# Fitting a nanobody to a glutaredoxin family protein

A phenylalanine on a loop, flanked by helices, marks this site on a glutaredoxin family protein from Exiguobacterium. It offers a binder both an aromatic ring and a backbone able to form hydrogen bonds.

Target sequence: MKITVYTSENCTFCKLQKEFMLEKGLNYTNVNIYESKEKFDAFKSEDGIGTPLTIVEKDNGEKVKIHGFNLLEIEKQLQLSDNN

Starting nanobody: EVQLVESGGGLVQPGGSLRLSCAASGRTSGYHFYGWFRQAPGQEREFVALILWSVGIADYSDSAKGRFTISRDNAKNTVYLQMNSLKPEDTGVYFCAAMSGSRDYEDYWGQGTQVTVSS

In silico complex, binder last:
Amino acid sequence: MKITVYTSENCTFCKLQKEFMLEKGLNYTNVNIYESKEKFDAFKSEDGIGTPLTIVEKDNGEKVKIHGFNLLEIEKQLQLSDNN
Amino acid sequence: EVQLVESGGGLVQPGGSLRLSCAASGRTSGYHFYGWFRQAPGQEREFVALILWSVGIADYSDSAKGRFTISRDNAKNTVYLQMNSLKPEDTGVYFCAAMSGSRDYEDYWGQGTQVTVSS
Repeated sequence: MKITVYTSENCTFCKLQKEFMLEKGLNYTNVNIYESKEKFDAFKSEDGIGTPLTIVEKDNGEKVKIHGFNLLEIEKQLQLSDNN
Repeated sequence: EVQLVESGGGLVQPGGSLRLSCAASGRTSGYHFYGWFRQAPGQEREFVALILWSVGIADYSDSAKGRFTISRDNAKNTVYLQMNSLKPEDTGVYFCAAMSGSRDYEDYWGQGTQVTVSS
């Protein structure tokens, strides 16, 4: 499973999502959409409208796009349990 | 529908402290983020602080870091903003917000409470 999170500076939900994912021990690639034209173009090619945008590429080839810090969808797609 | 009721605003001298409260009620399912935004006259509403209710992680604007603390009380369904070392530039109407973090759901806002910091 490969996780990419498109982010921008001064994005509160981006900061909260990164902190949440770190606390859960999740590995992901952070892509700052304003760092280069290439990174912004990659974001737009994933139908990016705003940040954060989370792309989950599963081992079976399934690809899921999660717009915003949608807590329930992130927990579902990353198979996070309620056994806190 | 989420209902948000702010309290705790007032007039304070520079260097003073205030504690804002926001009581949440109604259908809060799916609203995982609670926080505070403020608006000075002639300015856009700006972010102050936001907390993820379930785990208590929080983010702050640069102007709030080190002076303001957001917290929540599960039993009272209430979010607090402790504001210390207040400055005249903190003056404005402070709005409580409830957010899902998803574009599929509208954010809810309180009526606002006035904070005035003046020497």

Structures and outcomes here are all computed, not measured, with each substitution judged by how a prediction model rates the interface. Numbering is sequential along each chain, not by an antibody scheme.

That loop residue is the target's Phe69. Nearby, a target helix presents Thr12, Phe13, Leu16 and Phe20 alongside charged Lys15, Glu19 and Glu23. Each trial modifies the reference, meaning the best design so far, and every substitution is in the binder.

## Trial 1

Problem: What does changing isoleucine 57 to lysine in CDR2 do?

Solution: Computed binding drops sharply. Ile57 rests against the target's Leu16, Glu19 and Phe20. Lysine could in principle pair with the glutamate, but the model finds no reliable pose, suggesting that branched, nonpolar bulk matters more here.

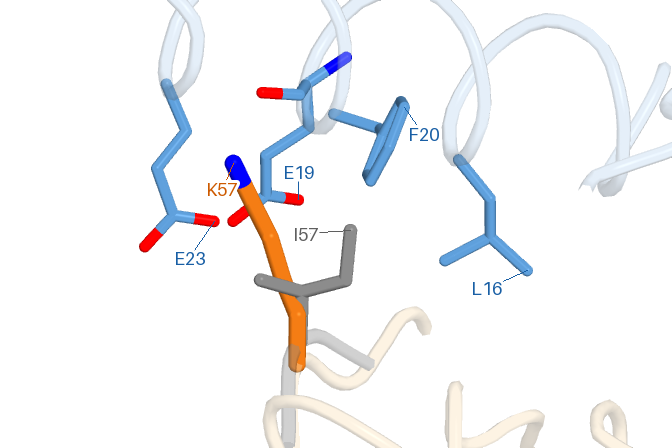
Isoleucine 57 to lysine, laid onto the reference pose, with the old side chain gray, the new one orange and target Leu16, Glu19, Phe20 and Glu23 blue. Here and below, any dashes link polar atoms that lie close in one sampled model; only those that persist from model to model count as bonds in the text.

## Trial 2

Problem: How does phenylalanine 33 to arginine in CDR1 fare?

Solution: It is far inferior by the score. Phe33 nestles among the target's Phe13, Leu16 and Phe69. The variant cannot be placed with confidence, plausibly because a charge suits this oily cluster poorly.

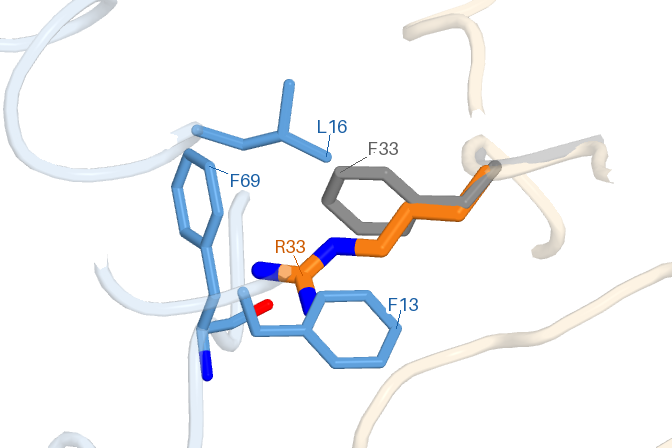
Phenylalanine 33 to arginine, overlaid on the reference pose near target Phe13, Leu16 and Phe69.

## Trial 3

Problem: What follows from isoleucine 57 to valine?

Solution: This is expected to hurt badly, and the pose becomes uncertain. Valine keeps the branching but is one carbon shorter. Nonpolar character alone seems insufficient: reach toward the target's Leu16, Glu19 and Phe20 may also count.

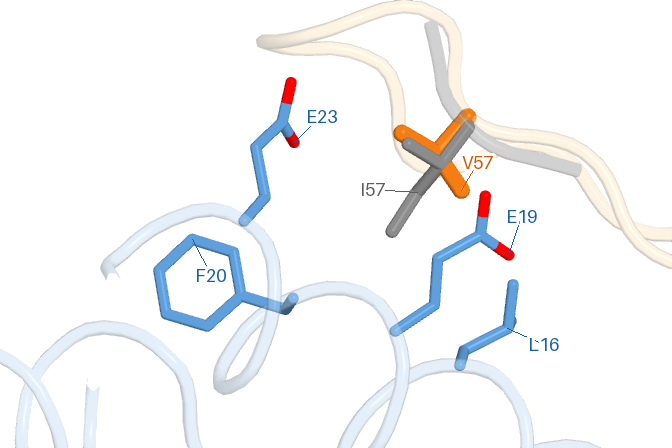
Isoleucine 57 to valine, overlaid on the reference pose near target Leu16, Glu19 and Phe20.

## Trial 4

Problem: What about serine 102 to aspartate in CDR3?

Solution: The variant comes out far behind in the prediction, with no dependable pose. Ser102 only grazes the target's Asn70, so lost contacts explain little. The loop may not accommodate a larger side chain.

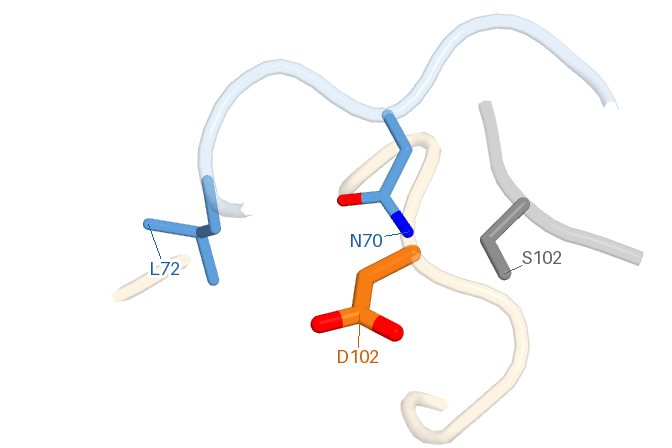
Serine 102 to aspartate, with target Asn70 and Leu72.

## Trial 5

Problem: Does aspartate 59 to glutamate in CDR2 make a difference?

Solution: The nanobody is less likely to bind, by the model. Asp59 lies against the target's Thr12, Lys15 and Leu16. Glutamate keeps the latter two but loses Thr12 and brings its negative charge near the target's Glu19. Both the lost contact and repulsion could contribute.

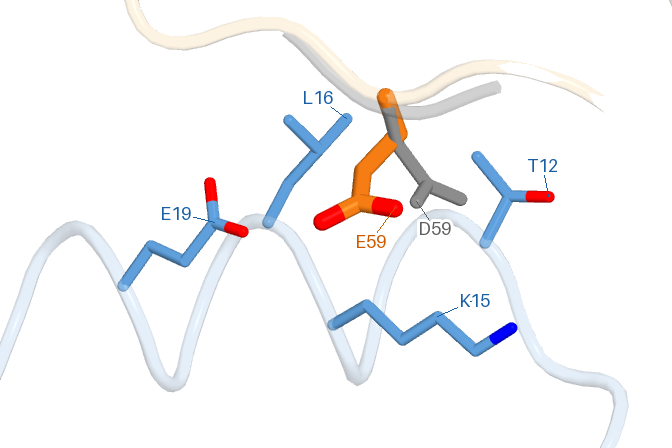
Aspartate 59 to glutamate, with target Thr12, Lys15, Leu16 and Glu19.

## Trial 6

Problem: Where does serine 102 to isoleucine leave the design?

Solution: It lands far behind in the prediction. Serine's light touch on the target's Asn70 gives way to an unresolved binding mode. Isoleucine is uncharged, so charge alone is unlikely to be the difficulty at this position.

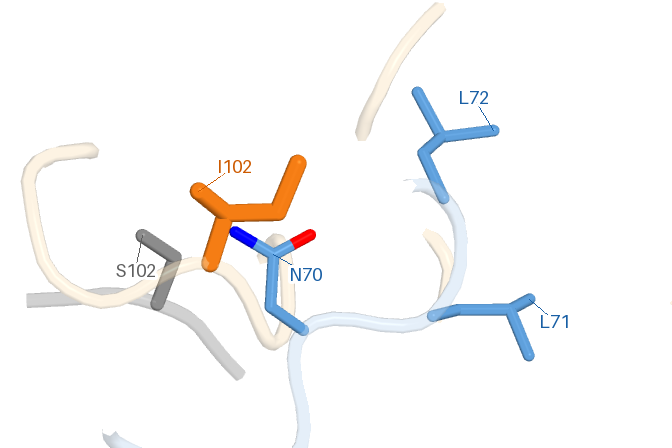
Serine 102 to isoleucine, overlaid on the reference pose near target Asn70, Leu71 and Leu72.

## Trial 7

Problem: What is the effect of glycine 101 to alanine in CDR3?

Solution: Computed binding falls steeply, and no trustworthy pose remains. Gly101 forms a backbone-to-backbone hydrogen bond with the target's Phe69. Even a methyl group might crowd that close approach or disfavor the backbone shape it requires.

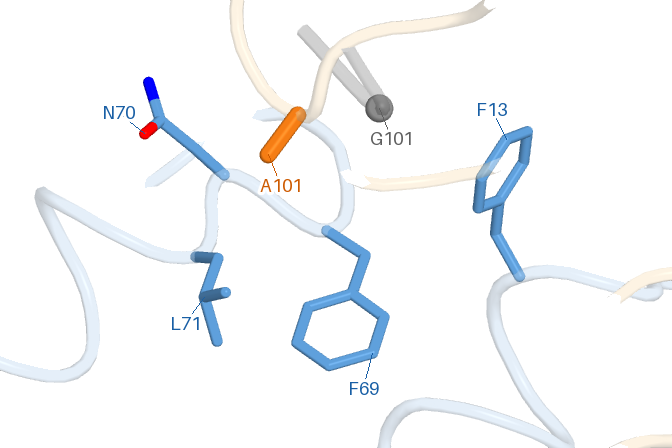
Glycine 101 to alanine, overlaid on the reference pose near target Phe13, Phe69 and Asn70.

## Trial 8

Problem: How do leucine 52 to isoleucine and valine 55 to threonine, both in CDR2, fare together?

Solution: The pair is much inferior by the score. Leu52 sits against the target's Phe20 and Phe69, while Val55 just brushes its Glu23. One substitution moves a branch point and the other adds a hydroxyl. Without a credible pose, neither can be singled out.

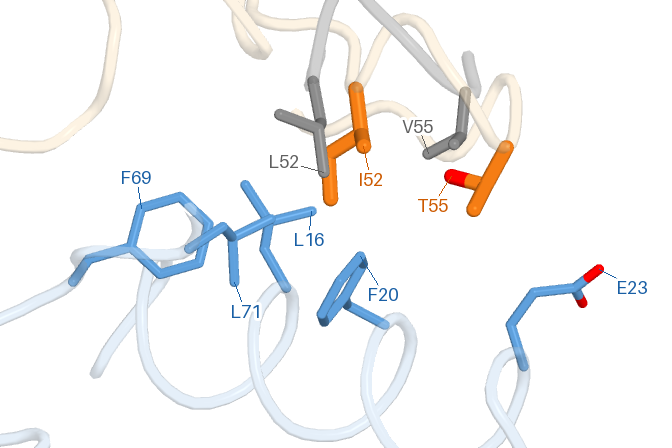
Leucine 52 to isoleucine and valine 55 to threonine, with target Phe20, Glu23 and Phe69.

## Trial 9

Problem: What happens with isoleucine 57 to proline?

Solution: By the model, binding is much less likely, and the docking is unsettled. Proline constrains the backbone and, like lysine and valine, probably cannot reproduce isoleucine's fit against the target's Leu16, Glu19 and Phe20.

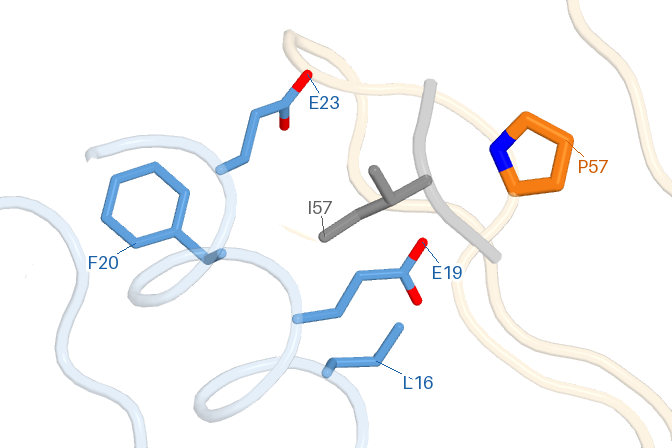
Isoleucine 57 to proline, overlaid on the reference pose near target Leu16, Glu19 and Phe20.

## Trial 10

Problem: What comes of pairing serine 54 to valine in CDR2 with glycine 101 to alanine?

Solution: The combination is expected to hurt severely and yields no convincing pose. Ser54 scarcely meets the target's Leu71, whereas Gly101 hydrogen-bonds to its Phe69. Alanine alone already causes a large predicted loss, so valine's own effect is unknown.

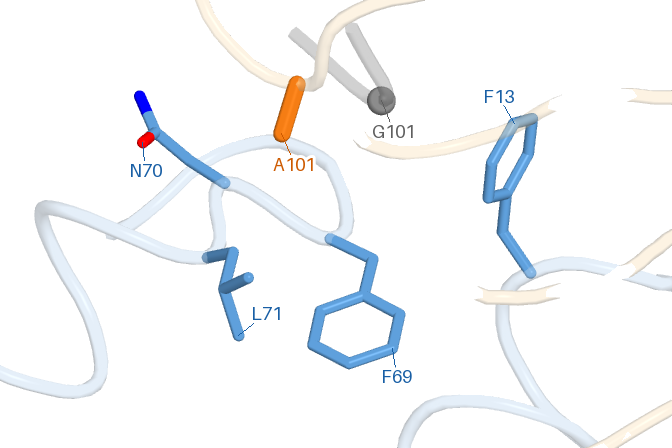
Glycine 101 to alanine, overlaid on the reference pose near target Phe69, Asn70 and Leu71.

## Trial 11

Problem: How does serine 102 to leucine compare with the reference?

Solution: It is far inferior by the score, and its placement is doubtful. Aspartate, isoleucine and leucine all exceed serine in size, hinting that this spot beside the target's Asn70 needs a small residue, or perhaps serine's hydroxyl.

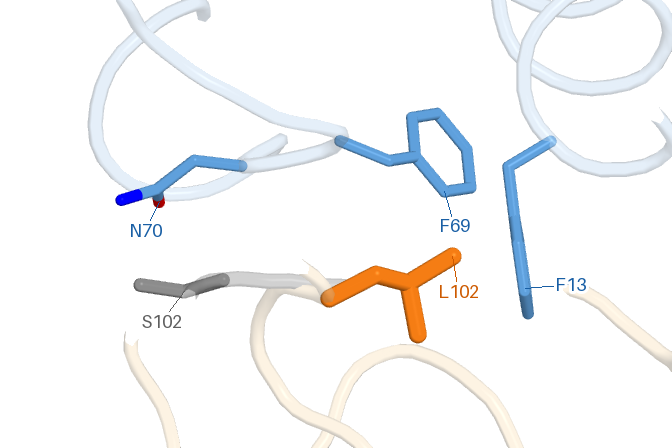
Serine 102 to leucine, with target Phe13, Phe69 and Asn70.

## Trial 12

Problem: What results from histidine 32 to proline in CDR1 plus leucine 52 to isoleucine?

Solution: The pair comes out ahead in the prediction and becomes the reference. Pro32 retains histidine's contact with the target's Leu71 but not Leu72. Ile52 keeps the target's Phe20 and Phe69 and adds Leu16. The binder's Phe33 and Ile57 both release that leucine, and Ile57 gains the target's Glu23.

Proline may stiffen CDR1 while isoleucine repacks the nonpolar core. Neither earns the credit alone, and trial 8 suggests that Ile52's effect depends on its partner substitution.

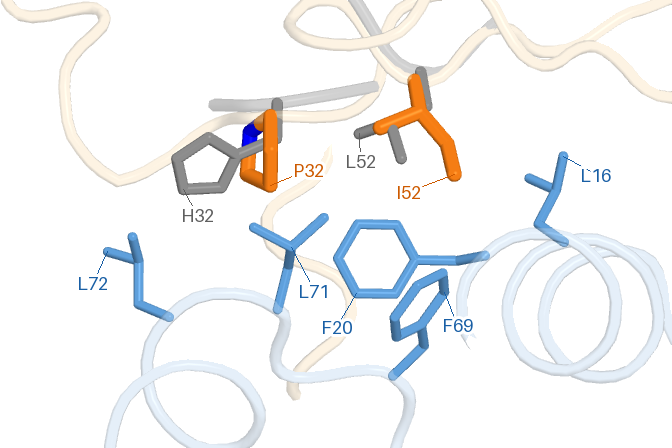
Histidine 32 to proline and leucine 52 to isoleucine, with target Leu16, Phe20, Phe69, Leu71 and Leu72.

## Trial 13

Problem: What does isoleucine 57 to valine do in this reference?

Solution: Computed binding again goes far down, leaving no reliable pose. Ile57 now lies along the target's Glu19, Phe20 and Glu23. Its extra carbon appears to matter in both arrangements.

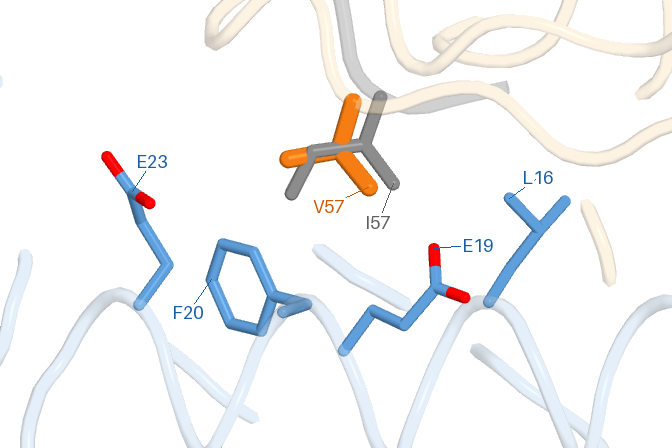
Isoleucine 57 to valine, with target Glu19, Phe20 and Glu23.

## Trial 14

Problem: How does the design respond to arginine 103 to proline in CDR3?

Solution: The substitution is expected to help and is carried forward. Arg103 by now hardly reaches the target's Ile49, whereas Pro103 settles against its His67. The binder's Ser102 also closes on the target's Asn70, and Phe33 regains the target's Leu16. A rigid ring may hold CDR3 in a better-fitting shape.

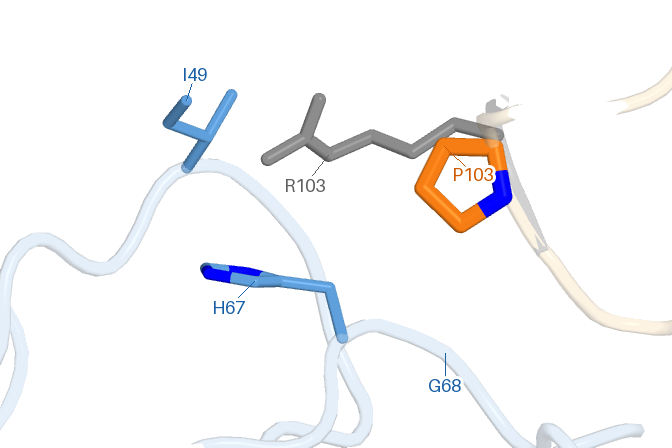
Arginine 103 to proline, with target Ile49, His67 and Gly68.

## Trial 15

Problem: What does glycine 30 to arginine in CDR1 bring?

Solution: The variant is superior by the score and takes over as the reference. Glycine and arginine alike merely skim the target's Leu72, so the contacts do not explain the gain.

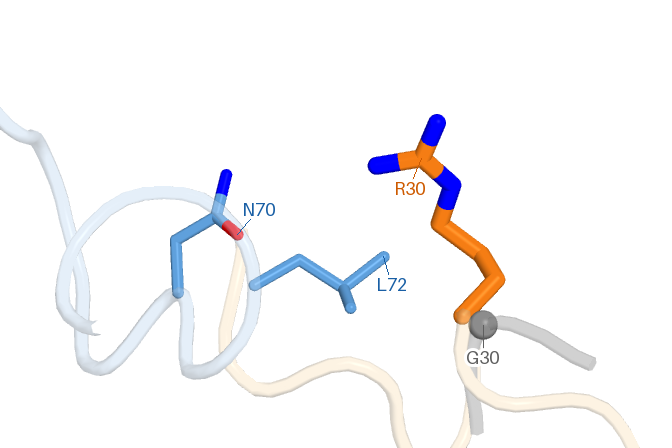
Glycine 30 to arginine, with target Asn70 and Leu72.

## Trial 16

Problem: What happens when isoleucine 52 to leucine accompanies aspartate 59 to valine?

Solution: Computed binding goes down, so the reference stands. Leu52 keeps the target's Phe20 but loses Leu16 and Phe69. Val59 still meets the target's Lys15 and Leu16 but cannot make the hydrogen bond that Asp59 now forms with its Thr12. The binder's Val55 leaves the target's Phe20, and Ile57 trades the target's Glu23 for Leu16. Either substitution could be responsible, though both replacements tried for Asp59 lose Thr12.

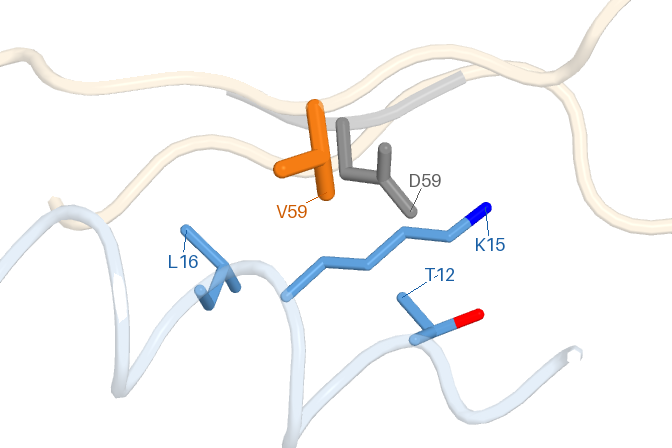
Aspartate 59 to valine, with target Thr12, Lys15 and Leu16.

## What the target wants

The best design overall comes from trial 15 and carries Arg30, Pro32, Ile52 and Pro103. It is far ahead of the start in the prediction, with a confidently modelled interface.

Final nanobody: EVQLVESGGGLVQPGGSLRLSCAASGRTSRYPFYGWFRQAPGQEREFVALIIWSVGIADYSDSAKGRFTISRDNAKNTVYLQMNSLKPEDTGVYFCAAMSGSPDYEDYWGQGTQVTVSS

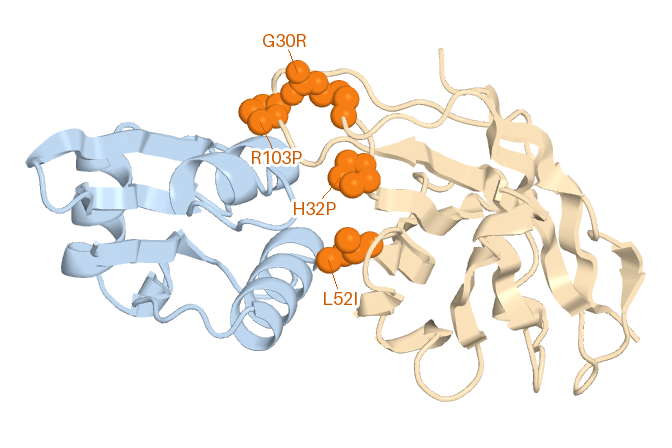
The final complex, with the target pale blue, the binder pale orange and side chains differing from the start as orange spheres.

The predictions favor nonpolar cover for the target's Phe13, Leu16, Phe20 and Phe69, supplied by the binder's aromatic Phe33 with Leu50, Ile52, Val55 and Met99. They favor isoleucine at binder position 57, along the target's Glu19, Phe20 and Glu23, and a short aspartate at 59 to hydrogen-bond with the target's Thr12.

In CDR3, they favor Gly101 against the target's Phe69 backbone, small Ser102 beside its Asn70 and Pro103 on its His67. In CDR1, Pro32 meets the target's Leu71 but is supported only together with Ile52, while Arg30's predicted benefit remains unexplained.

The model argues against putting a charge into the aromatic cluster, shortening or charging binder residue 57, extending an acid toward the target's Glu19, and adding bulk at binder positions 101 or 102.